# Redesigning a minibinder against an Anaerolineae STAS/SEC14 domain-containing protein

Target, a STAS/SEC14 domain-containing protein from Anaerolineae (possibly one domain of it): MAVESKWLIGNAVILQRVEGGMDVDTLRFTAKTIIDMVEQSKRPLVHHLLDLRQCQTMPLNVRVMSKNLFEPLRHPHFGWSVIIADHDKVTMSVLSMALQINKIRFRLVSKPEEAVAFLQKQDAALPLMNINDVITFCQPAIANR

Starting binder: SKAYIELLMAIASFHQETGFDMGNFDPDDDPDQRELLKDFAKLLEEVAKRNGIDLDLDIDFDD

The two are predicted to dock like this:
């Protein structure tokens, strides 16, 4: 499966991991999953932790990324998008521009520990996150064996 | 590669000159970055074009 999703803290933080290629259908599915979970949550803000380190390709197209992933995330109850990524600078620039055009609160980090630390800092009302749950979720399926 | 090095230098220089942060954004703290984003997009398009990379950075400042 290209996209895996779960709750990290009940209904407060969405974990997602994308593996393989992120085409238009994957972008739309990712966005729909986030918005469905945000609407189910009923919290004022729902944060998002996205691990893209196993995502090998993304569109190098700001319009495609904006329309299919980030425009839907302009939801009033969508909080921070904290993205774990280690792609090349061109790809990261496209991603960054698509996020900023849509006025999405975001932070790019390189490790799960940094993502957890950032969210704890930005929302003091969050319960303590279990970093081991994040690390385990972010591991490739093969590495879990 | 020459393209990768030029891109890194351009990004670093732009950040140093403007304070533009590619890796963090809070619209409540930085509401007027439309012009910076325009300038950054132009910079990336120029660098990519010089290196044979066609980026579709359709940021509507000329539409």

All structures and outcomes were computed, not measured, with each effect judged by comparing predicted interfaces.

## 1. Pro31 and Ala41

The binder received lysine in place of Pro31, a loop residue with no stable target contact, and glycine in place of Ala41, which touched target Met97 from helix 2. This was predicted to improve binding and became the baseline. Lys31 made no lasting contact and Gly41 only grazed the methionine, but binder Leu57 gained a backbone hydrogen bond with target Val62, and binder Phe61 met target Ile101. The benefit may have come indirectly, through the binder's C-terminal tail.

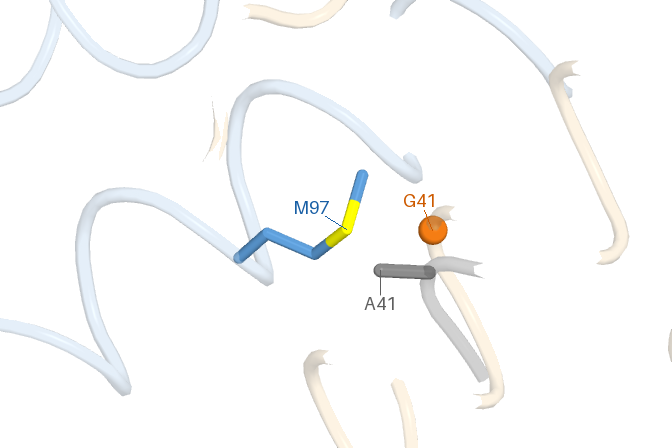
Glycine in place of Ala41 near target Met97, with the old side chain gray, the new residue orange and the target blue. These views use one predicted model apiece and draw its polar contacts as dashes; the text goes by what most predictions agree on, which may be fewer bonds.

## 2. Asp26 and Pro27

The binder's central loop took glutamine in place of Asp26, which lay against target Trp80, and glutamate in place of Pro27, which touched target Lys103 and Arg105. The pair was predicted to impair binding. The binder shifted, Gln26 made a backbone hydrogen bond to target Gln100, and Glu27 found no regular partner. Binder Phe20, Asp21 and Phe25 all lost contacts with that glutamine, suggesting that the original pair helped position the loop.

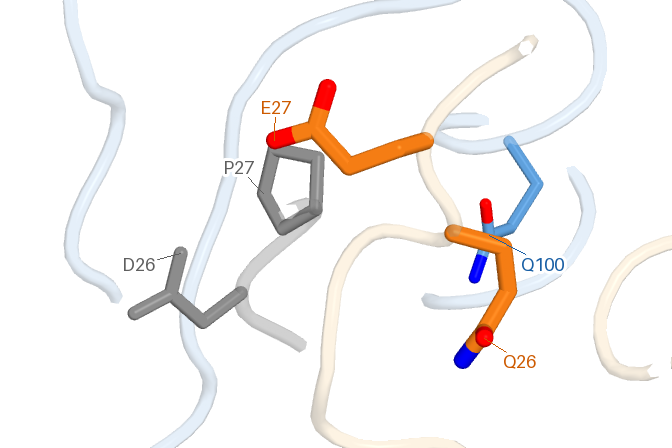
Glutamine and glutamate in place of Asp26 and Pro27 near target Gln100, with the old binder superimposed on the new pose.

## 3. Leu55 and Asp56

In the tail, serine went in place of Leu55, which contacted target Leu60 and Val90, and arginine in place of Asp56, which brushed target Leu60 and Asn61. Predicted binding was impaired. Arg56 made a backbone hydrogen bond to target Asn61, but Ser55 disengaged and binder Leu57 lost its backbone bond. Serine was probably too small and polar for that hydrophobic patch, though either replacement could have been responsible.

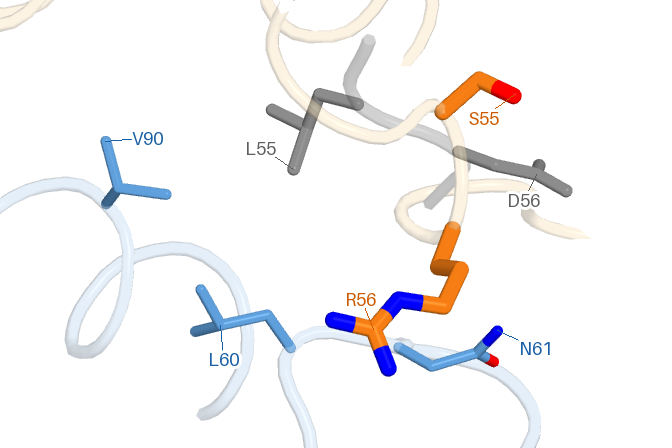
Serine and arginine in place of Leu55 and Asp56, with target Leu60, Asn61 and Val90.

## 4. Phe25 and Phe61

This step put tryptophan in place of Phe25 and leucine in place of Phe61. Binder Phe25 had rested on target Gln100, Lys103 and Phe106, pairing backbones with the last, while binder Phe61 touched target Ile101. The replacements were predicted to impair binding. Both new residues kept those contacts, but binder Asp21 and Leu57 lost backbone hydrogen bonds, perhaps because the altered sizes displaced their loops.

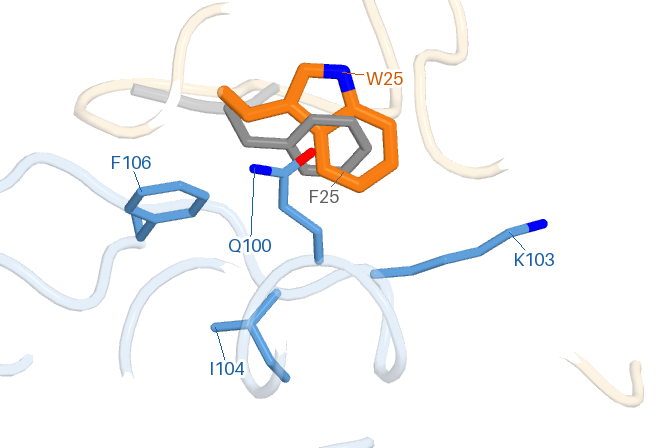
Tryptophan in place of Phe25, with target Gln100, Lys103, Ile104 and Phe106.

## 5. Leu7 and Phe25

Glutamine in place of Leu7, which skimmed target Val90 from helix 1, accompanied leucine in place of Phe25, beside target Gln100, Lys103 and Phe106. Together they were predicted to impair binding greatly. Yet Leu25 preserved the old contacts, Gln7 settled against target Val90, and binder Leu44 reached target Ser93. The contacts did not explain the loss.

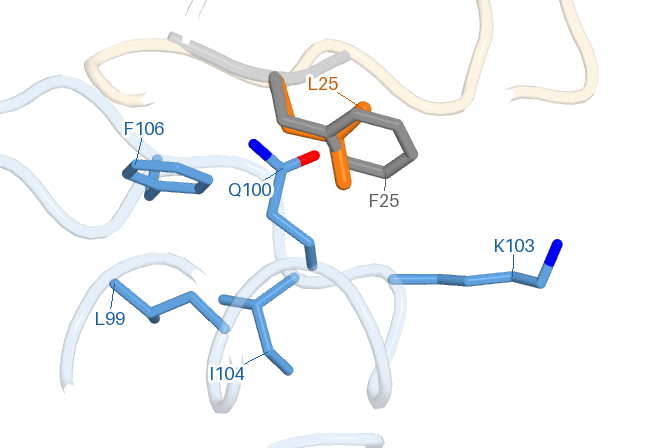
Leucine in place of Phe25, with target Leu99, Gln100, Lys103, Ile104 and Phe106.

## 6. Leu55 and Asp56

Next came phenylalanine in place of Leu55, which sat on target Leu60 and Val90, and glutamate in place of Asp56, loosely against target Leu60 and Asn61. The prediction was impaired binding. Phe55 kept both partners, Glu56 brushed target Leu60, and binder Asp60 gained a salt bridge with target Arg63, leaving no evident cause.

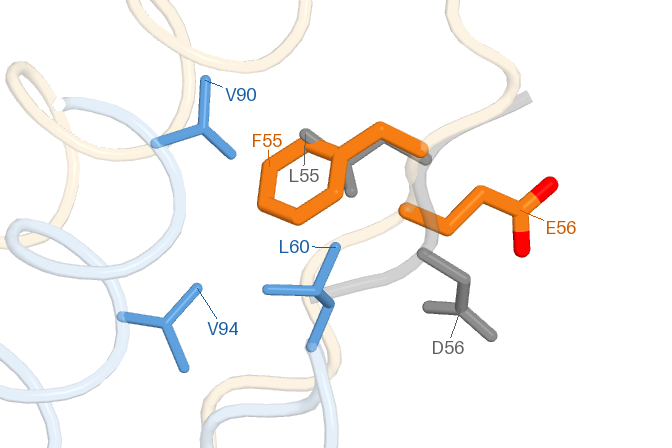
Phenylalanine and glutamate in place of Leu55 and Asp56, with target Leu60, Val90 and Val94.

## 7. Met22 and Phe40

The central loop took glutamate in place of Met22, which touched target Met92 and Ser93 and made a backbone hydrogen bond to target Ser96. Helix 2 took leucine in place of Phe40, which covered target Ser93 and Met97. Predicted to improve binding, this became the baseline.

Glu22 kept the backbone bond and added a salt bridge with target Lys89 and a hydrogen bond to target Ser93. Leu40 still met target Met97. Binder Asp26 gained a salt bridge with target Arg105, and binder Ile11 and Leu57 gained hydrophobic contacts, although binder Phe61 left target Ile101. Better charge pairing plausibly helped, but neither replacement was tested alone.

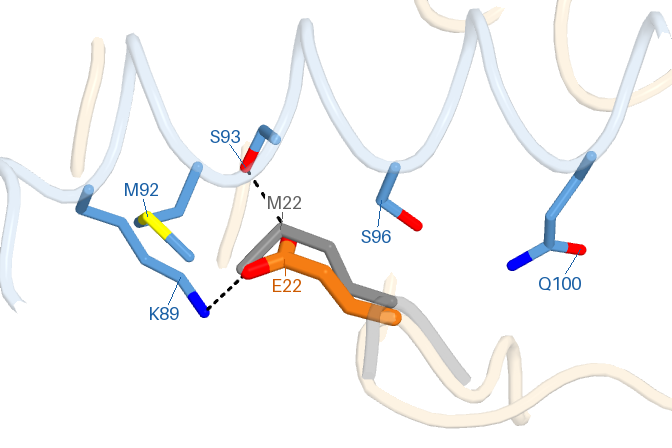
Glutamate in place of Met22, with target Lys89, Met92, Ser93, Ser96 and Gln100.

## 8. Asp26 and Leu37

Methionine went in place of Asp26, the partner of target Trp80 and Arg105, and isoleucine in place of Leu37, which touched target Gln100 and Ile101 from helix 2. This was predicted to impair binding severely, and the binder could not be placed reliably. Losing the salt bridge may have hurt, as may putting a beta-branched residue in a helix.

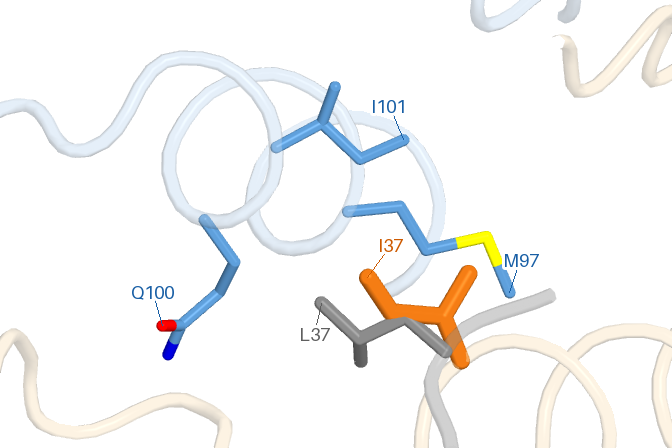
Isoleucine in place of Leu37, with target Met97, Gln100 and Ile101.

## 9. Asp21 and Leu37

The step combined leucine in place of Asp21, a loop residue with a backbone hydrogen bond to target Gln100, and histidine in place of Leu37, next to target Gln100 and Ile101. A large impairment of binding was predicted. No trustworthy arrangement emerged, so disruption around that glutamine was only a guess.

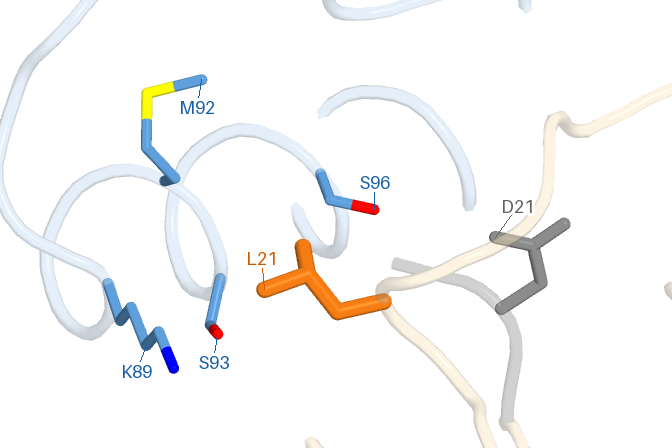
Leucine in place of Asp21, with target Lys89, Met92, Ser93 and Ser96.

## 10. Asp26 and Asp58

Leucine was tried in place of Asp26, which engaged target Trp80 and Arg105, with glutamate in place of Asp58, a tail residue salt-bridged to target Arg63. Predicted binding fell sharply, and the binder's position became uncertain. Because Glu58 preserved its charge, the lost carboxylate at position 26 seemed the likelier cause.

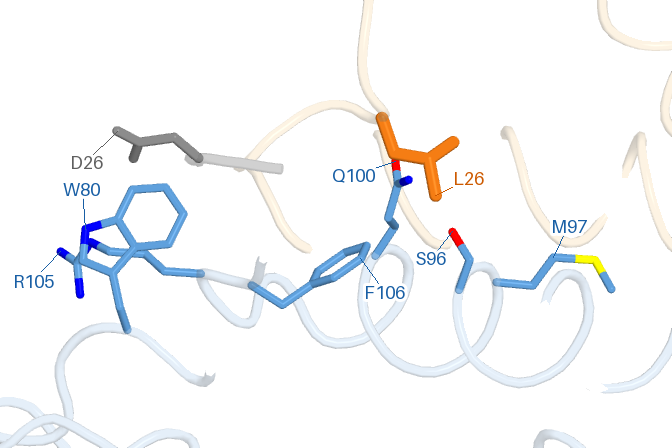
Leucine in place of Asp26, overlaid on the earlier pose, with target Trp80, Ser96, Met97, Gln100, Arg105 and Phe106.

## 11. Leu8 and Leu57

Helix 1 received glutamate in place of Leu8, which touched target Lys89. The tail received valine in place of Leu57, which paired backbones with target Val62 and contacted target Val94. Predicted binding was essentially unchanged, and the baseline stayed. Glu8 still touched the lysine but lay near the like charge of target Asp88, while Val57 leaned on target Val62 and Met97. New hydrogen bonds elsewhere may have offset losses, including binder Asp26's salt bridge.

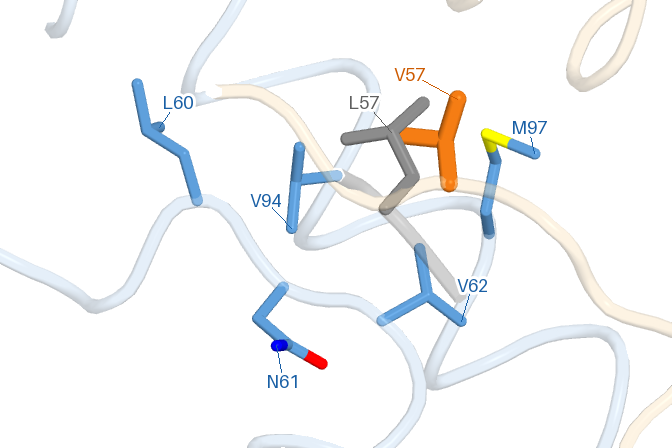
Valine in place of Leu57, with target Leu60, Asn61, Val62, Val94 and Met97.

## 12. Ile11 and Phe25

Methionine in place of Ile11, which met target Lys89 and Val90 from helix 1, came with isoleucine in place of Phe25, against target Gln100, Lys103 and Phe106. They were predicted to impair binding heavily, leaving no dependable model of the complex. Branching close to the paired backbone at position 25 might have been awkward, but the methionine could also have contributed.

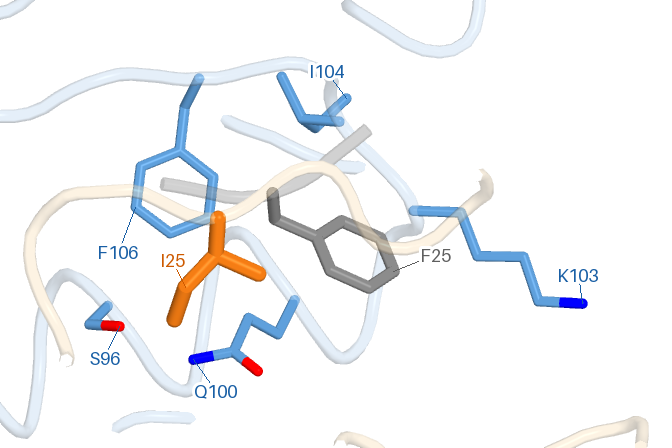
Isoleucine in place of Phe25, with target Ser96, Gln100, Lys103, Ile104 and Phe106.

## 13. Asp26 and Leu57

Here glutamate stood in place of Asp26, which contacted target Trp80 and Arg105, and lysine in place of Leu57, which contacted target Val62 and Val94. Binding was predicted to be much impaired, and the docking was unresolved. Lysine probably suited the two valines poorly, and the longer acid may have misplaced its charge.

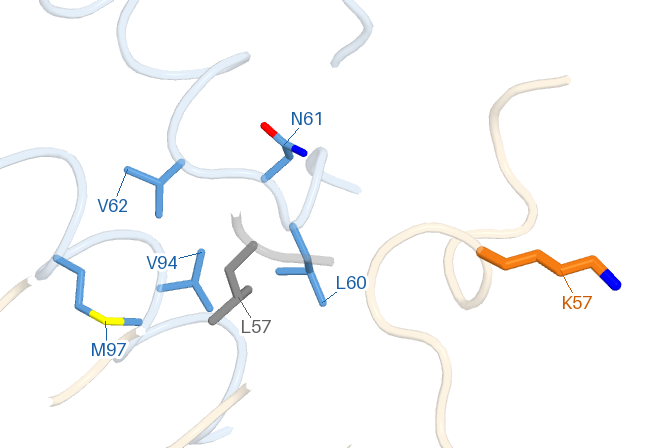
Lysine in place of Leu57, overlaid on the earlier pose, with target Leu60, Asn61, Val62, Val94 and Met97.

## 14. Pro27 and Asp32

The central loop took methionine in place of Pro27, which rested on target Lys103 and Arg105, and glutamate in place of Asp32, salt-bridged to the same lysine. These were predicted to impair binding strongly, with no credible placement of the binder. Position 27 may have needed proline's rigidity, consistent with step 2, though neither step isolated it.

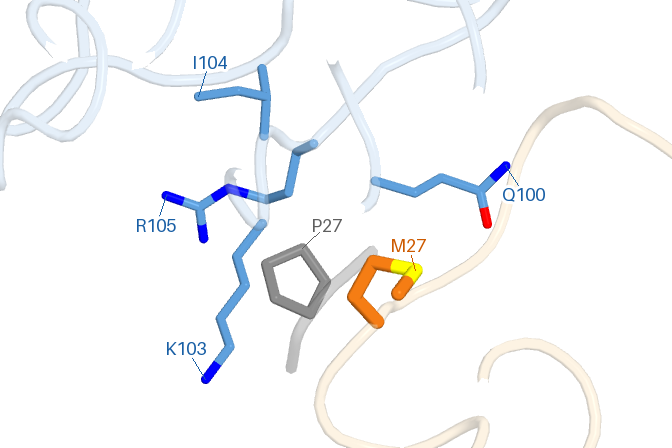
Methionine in place of Pro27, with target Gln100, Lys103, Ile104 and Arg105.

## 15. Phe25 and Leu37

Leucine went in place of Phe25, which touched target Gln100, Lys103 and Phe106, and alanine in place of Leu37, which touched target Gln100 and Ile101. The pair was predicted to improve binding and joined the baseline.

Leu25 retained the old contacts, and Ala37 sat against target Met97 and Gln100. Binder Gln33 gained a hydrogen bond to target Gln100, and binder Arg34 reached target Lys103 as binder Pro27 left it. Smaller side chains may have let helix 2 settle closer. Leu25 had also appeared in step 5, so that loss probably reflected Gln7 or the different surrounding sequence.

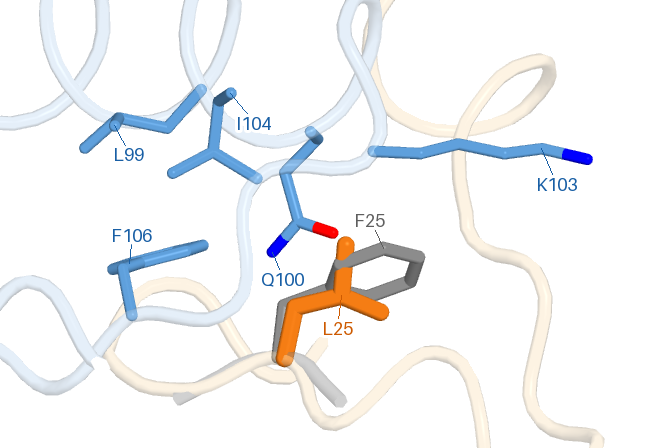
Leucine in place of Phe25, beside target Leu99, Gln100, Lys103, Ile104 and Phe106.

## 16. Tyr4 and Gly23

Arginine went in place of Tyr4, which lay on target Asp88 and Val90 from helix 1 and hydrogen-bonded to target Lys89's backbone. Asparagine went in place of Gly23, a loop residue that paired backbones with target Leu108. This was predicted to impair binding greatly. Arg4 hardly reached the aspartate, whereas Asn23 touched target Arg107 and Leu108, bonding to the latter's backbone. Losing the tyrosine's contacts was a likely cost, and binder Gln33 also lost its hydrogen bond.

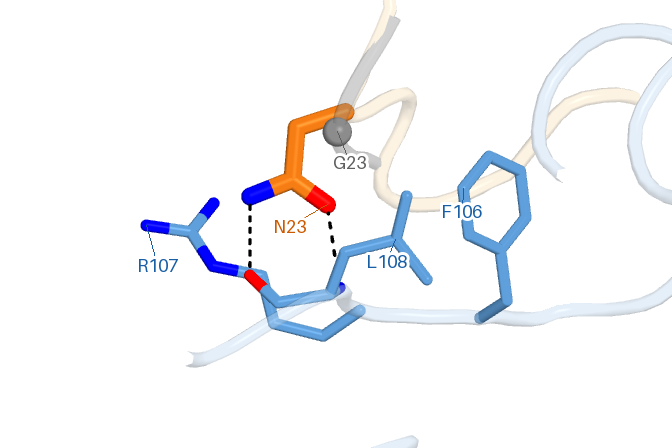
Asparagine in place of Gly23, with target Phe106, Arg107 and Leu108.

## 17. Gly23 and Gln33

Asparagine was placed at two sites: in place of Gly23, the backbone partner of target Leu108, and in place of Gln33, hydrogen-bonded to target Gln100. Impaired binding was predicted. Asn23 made the same contacts as in step 16, but Asn33 seemed too short to hold the glutamine. Binder Leu25 also lost its backbone bond with target Phe106, suggesting looser pairing along that strand.

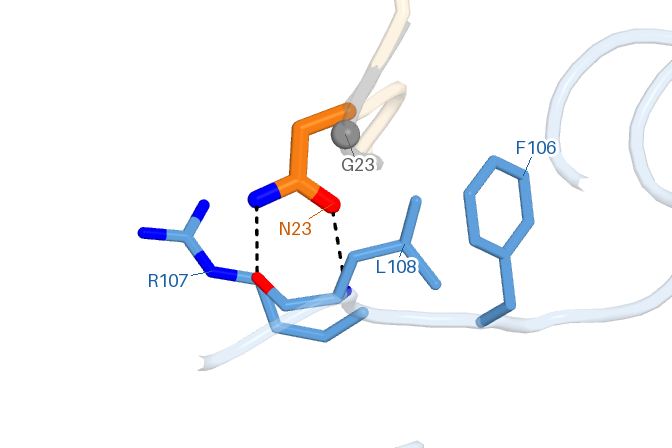
Asparagine in place of Gly23, alongside target Phe106, Arg107 and Leu108.

## 18. Tyr4 and Asp58

This step paired arginine in place of Tyr4, which engaged target Asp88, Lys89 and Val90, with glutamate in place of Asp58, which touched target Arg63. It was predicted to impair binding severely. Glu58 gained a hydrogen bond to target Asn61 and a salt bridge with target Arg63, but Arg4 only grazed target Asp88, and binder Asn24 and Asp62 lost polar contacts. Two large losses sharing Arg4 suggested that the tyrosine mattered.

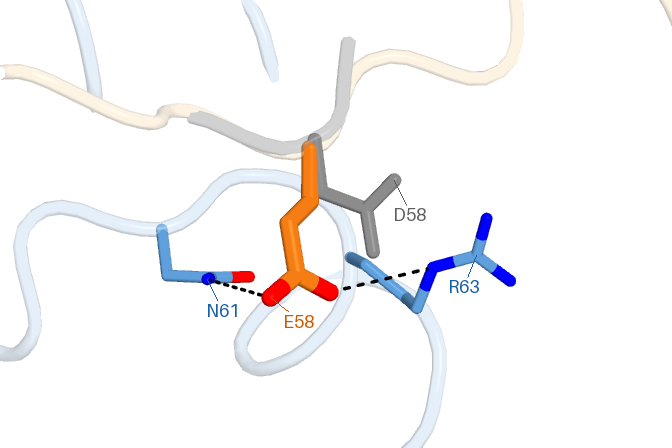
Glutamate in place of Asp58, with target Asn61 and Arg63.

## 19. Glu22 and Gly23

Proline in place of Glu22, which contacted target Lys89, Ser93 and Ser96, accompanied asparagine in place of Gly23, opposite target Leu108. Predicted binding stayed about level, so the baseline was kept. Pro22 retained only the backbone bond to target Ser96, while Asn23 kept the backbone pairing and also rested on target Leu108. A stiffer loop may have compensated for the lost salt bridge.

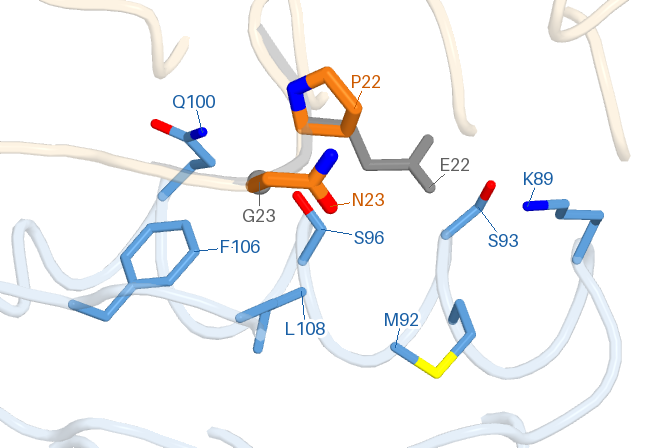
Proline and asparagine in place of Glu22 and Gly23, with target Lys89, Met92, Ser93, Ser96, Gln100, Phe106 and Leu108.

## The resulting design

The best design came from step 15 and carried Glu22, Leu25, Lys31, Ala37, Leu40 and Gly41, accumulated in steps 1, 7 and 15. Its interface was modelled confidently, and it was predicted to bind far better than the starting binder.

Final binder: SKAYIELLMAIASFHQETGFDEGNLDPDDDKDQRELAKDLGKLLEEVAKRNGIDLDLDIDFDD

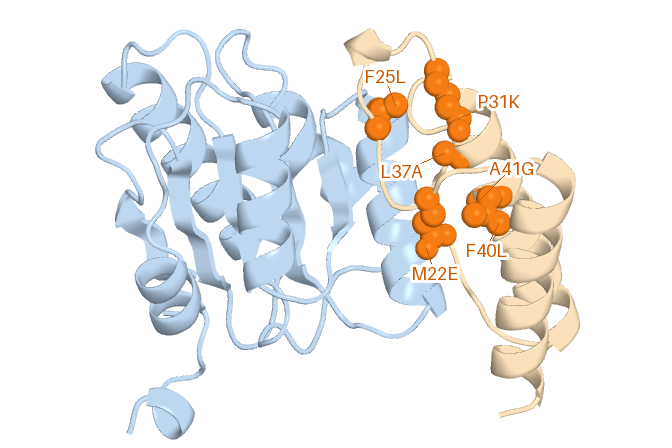
The final complex, with the target pale blue, the binder pale orange and side chains that differ from the start as orange spheres.

## What this target wants from a binder

The predictions favored a loop whose backbone, at binder positions 23 and 25, paired with target Leu108 and Phe106. Binder Asp26 and Pro27 supplied a short acid and a rigid neighbor beside target Arg105. Glutamate at binder position 22 suited target Lys89 and Ser93, although proline was tolerated alongside Asn23.

Around target Met97 and Gln100, the favored binder combined small residues at 37 and 41, leucines at 25, 40 and 44, and a hydrogen-bonding glutamine at 33. Binder Tyr4 and Ile11 covered target Val90, while hydrophobic tail residues at 55, 57, 59 and 61 covered the patch around target Leu60, Val62, Val94 and Ile101.

The predictions disfavored replacing binder Asp26 or Pro27, as well as arginine at 4, glutamine at 7, isoleucine or tryptophan at 25, isoleucine or histidine at 37, serine or phenylalanine at 55, and lysine at 57. Since replacements always came in pairs, each of these single-position preferences remained an inference.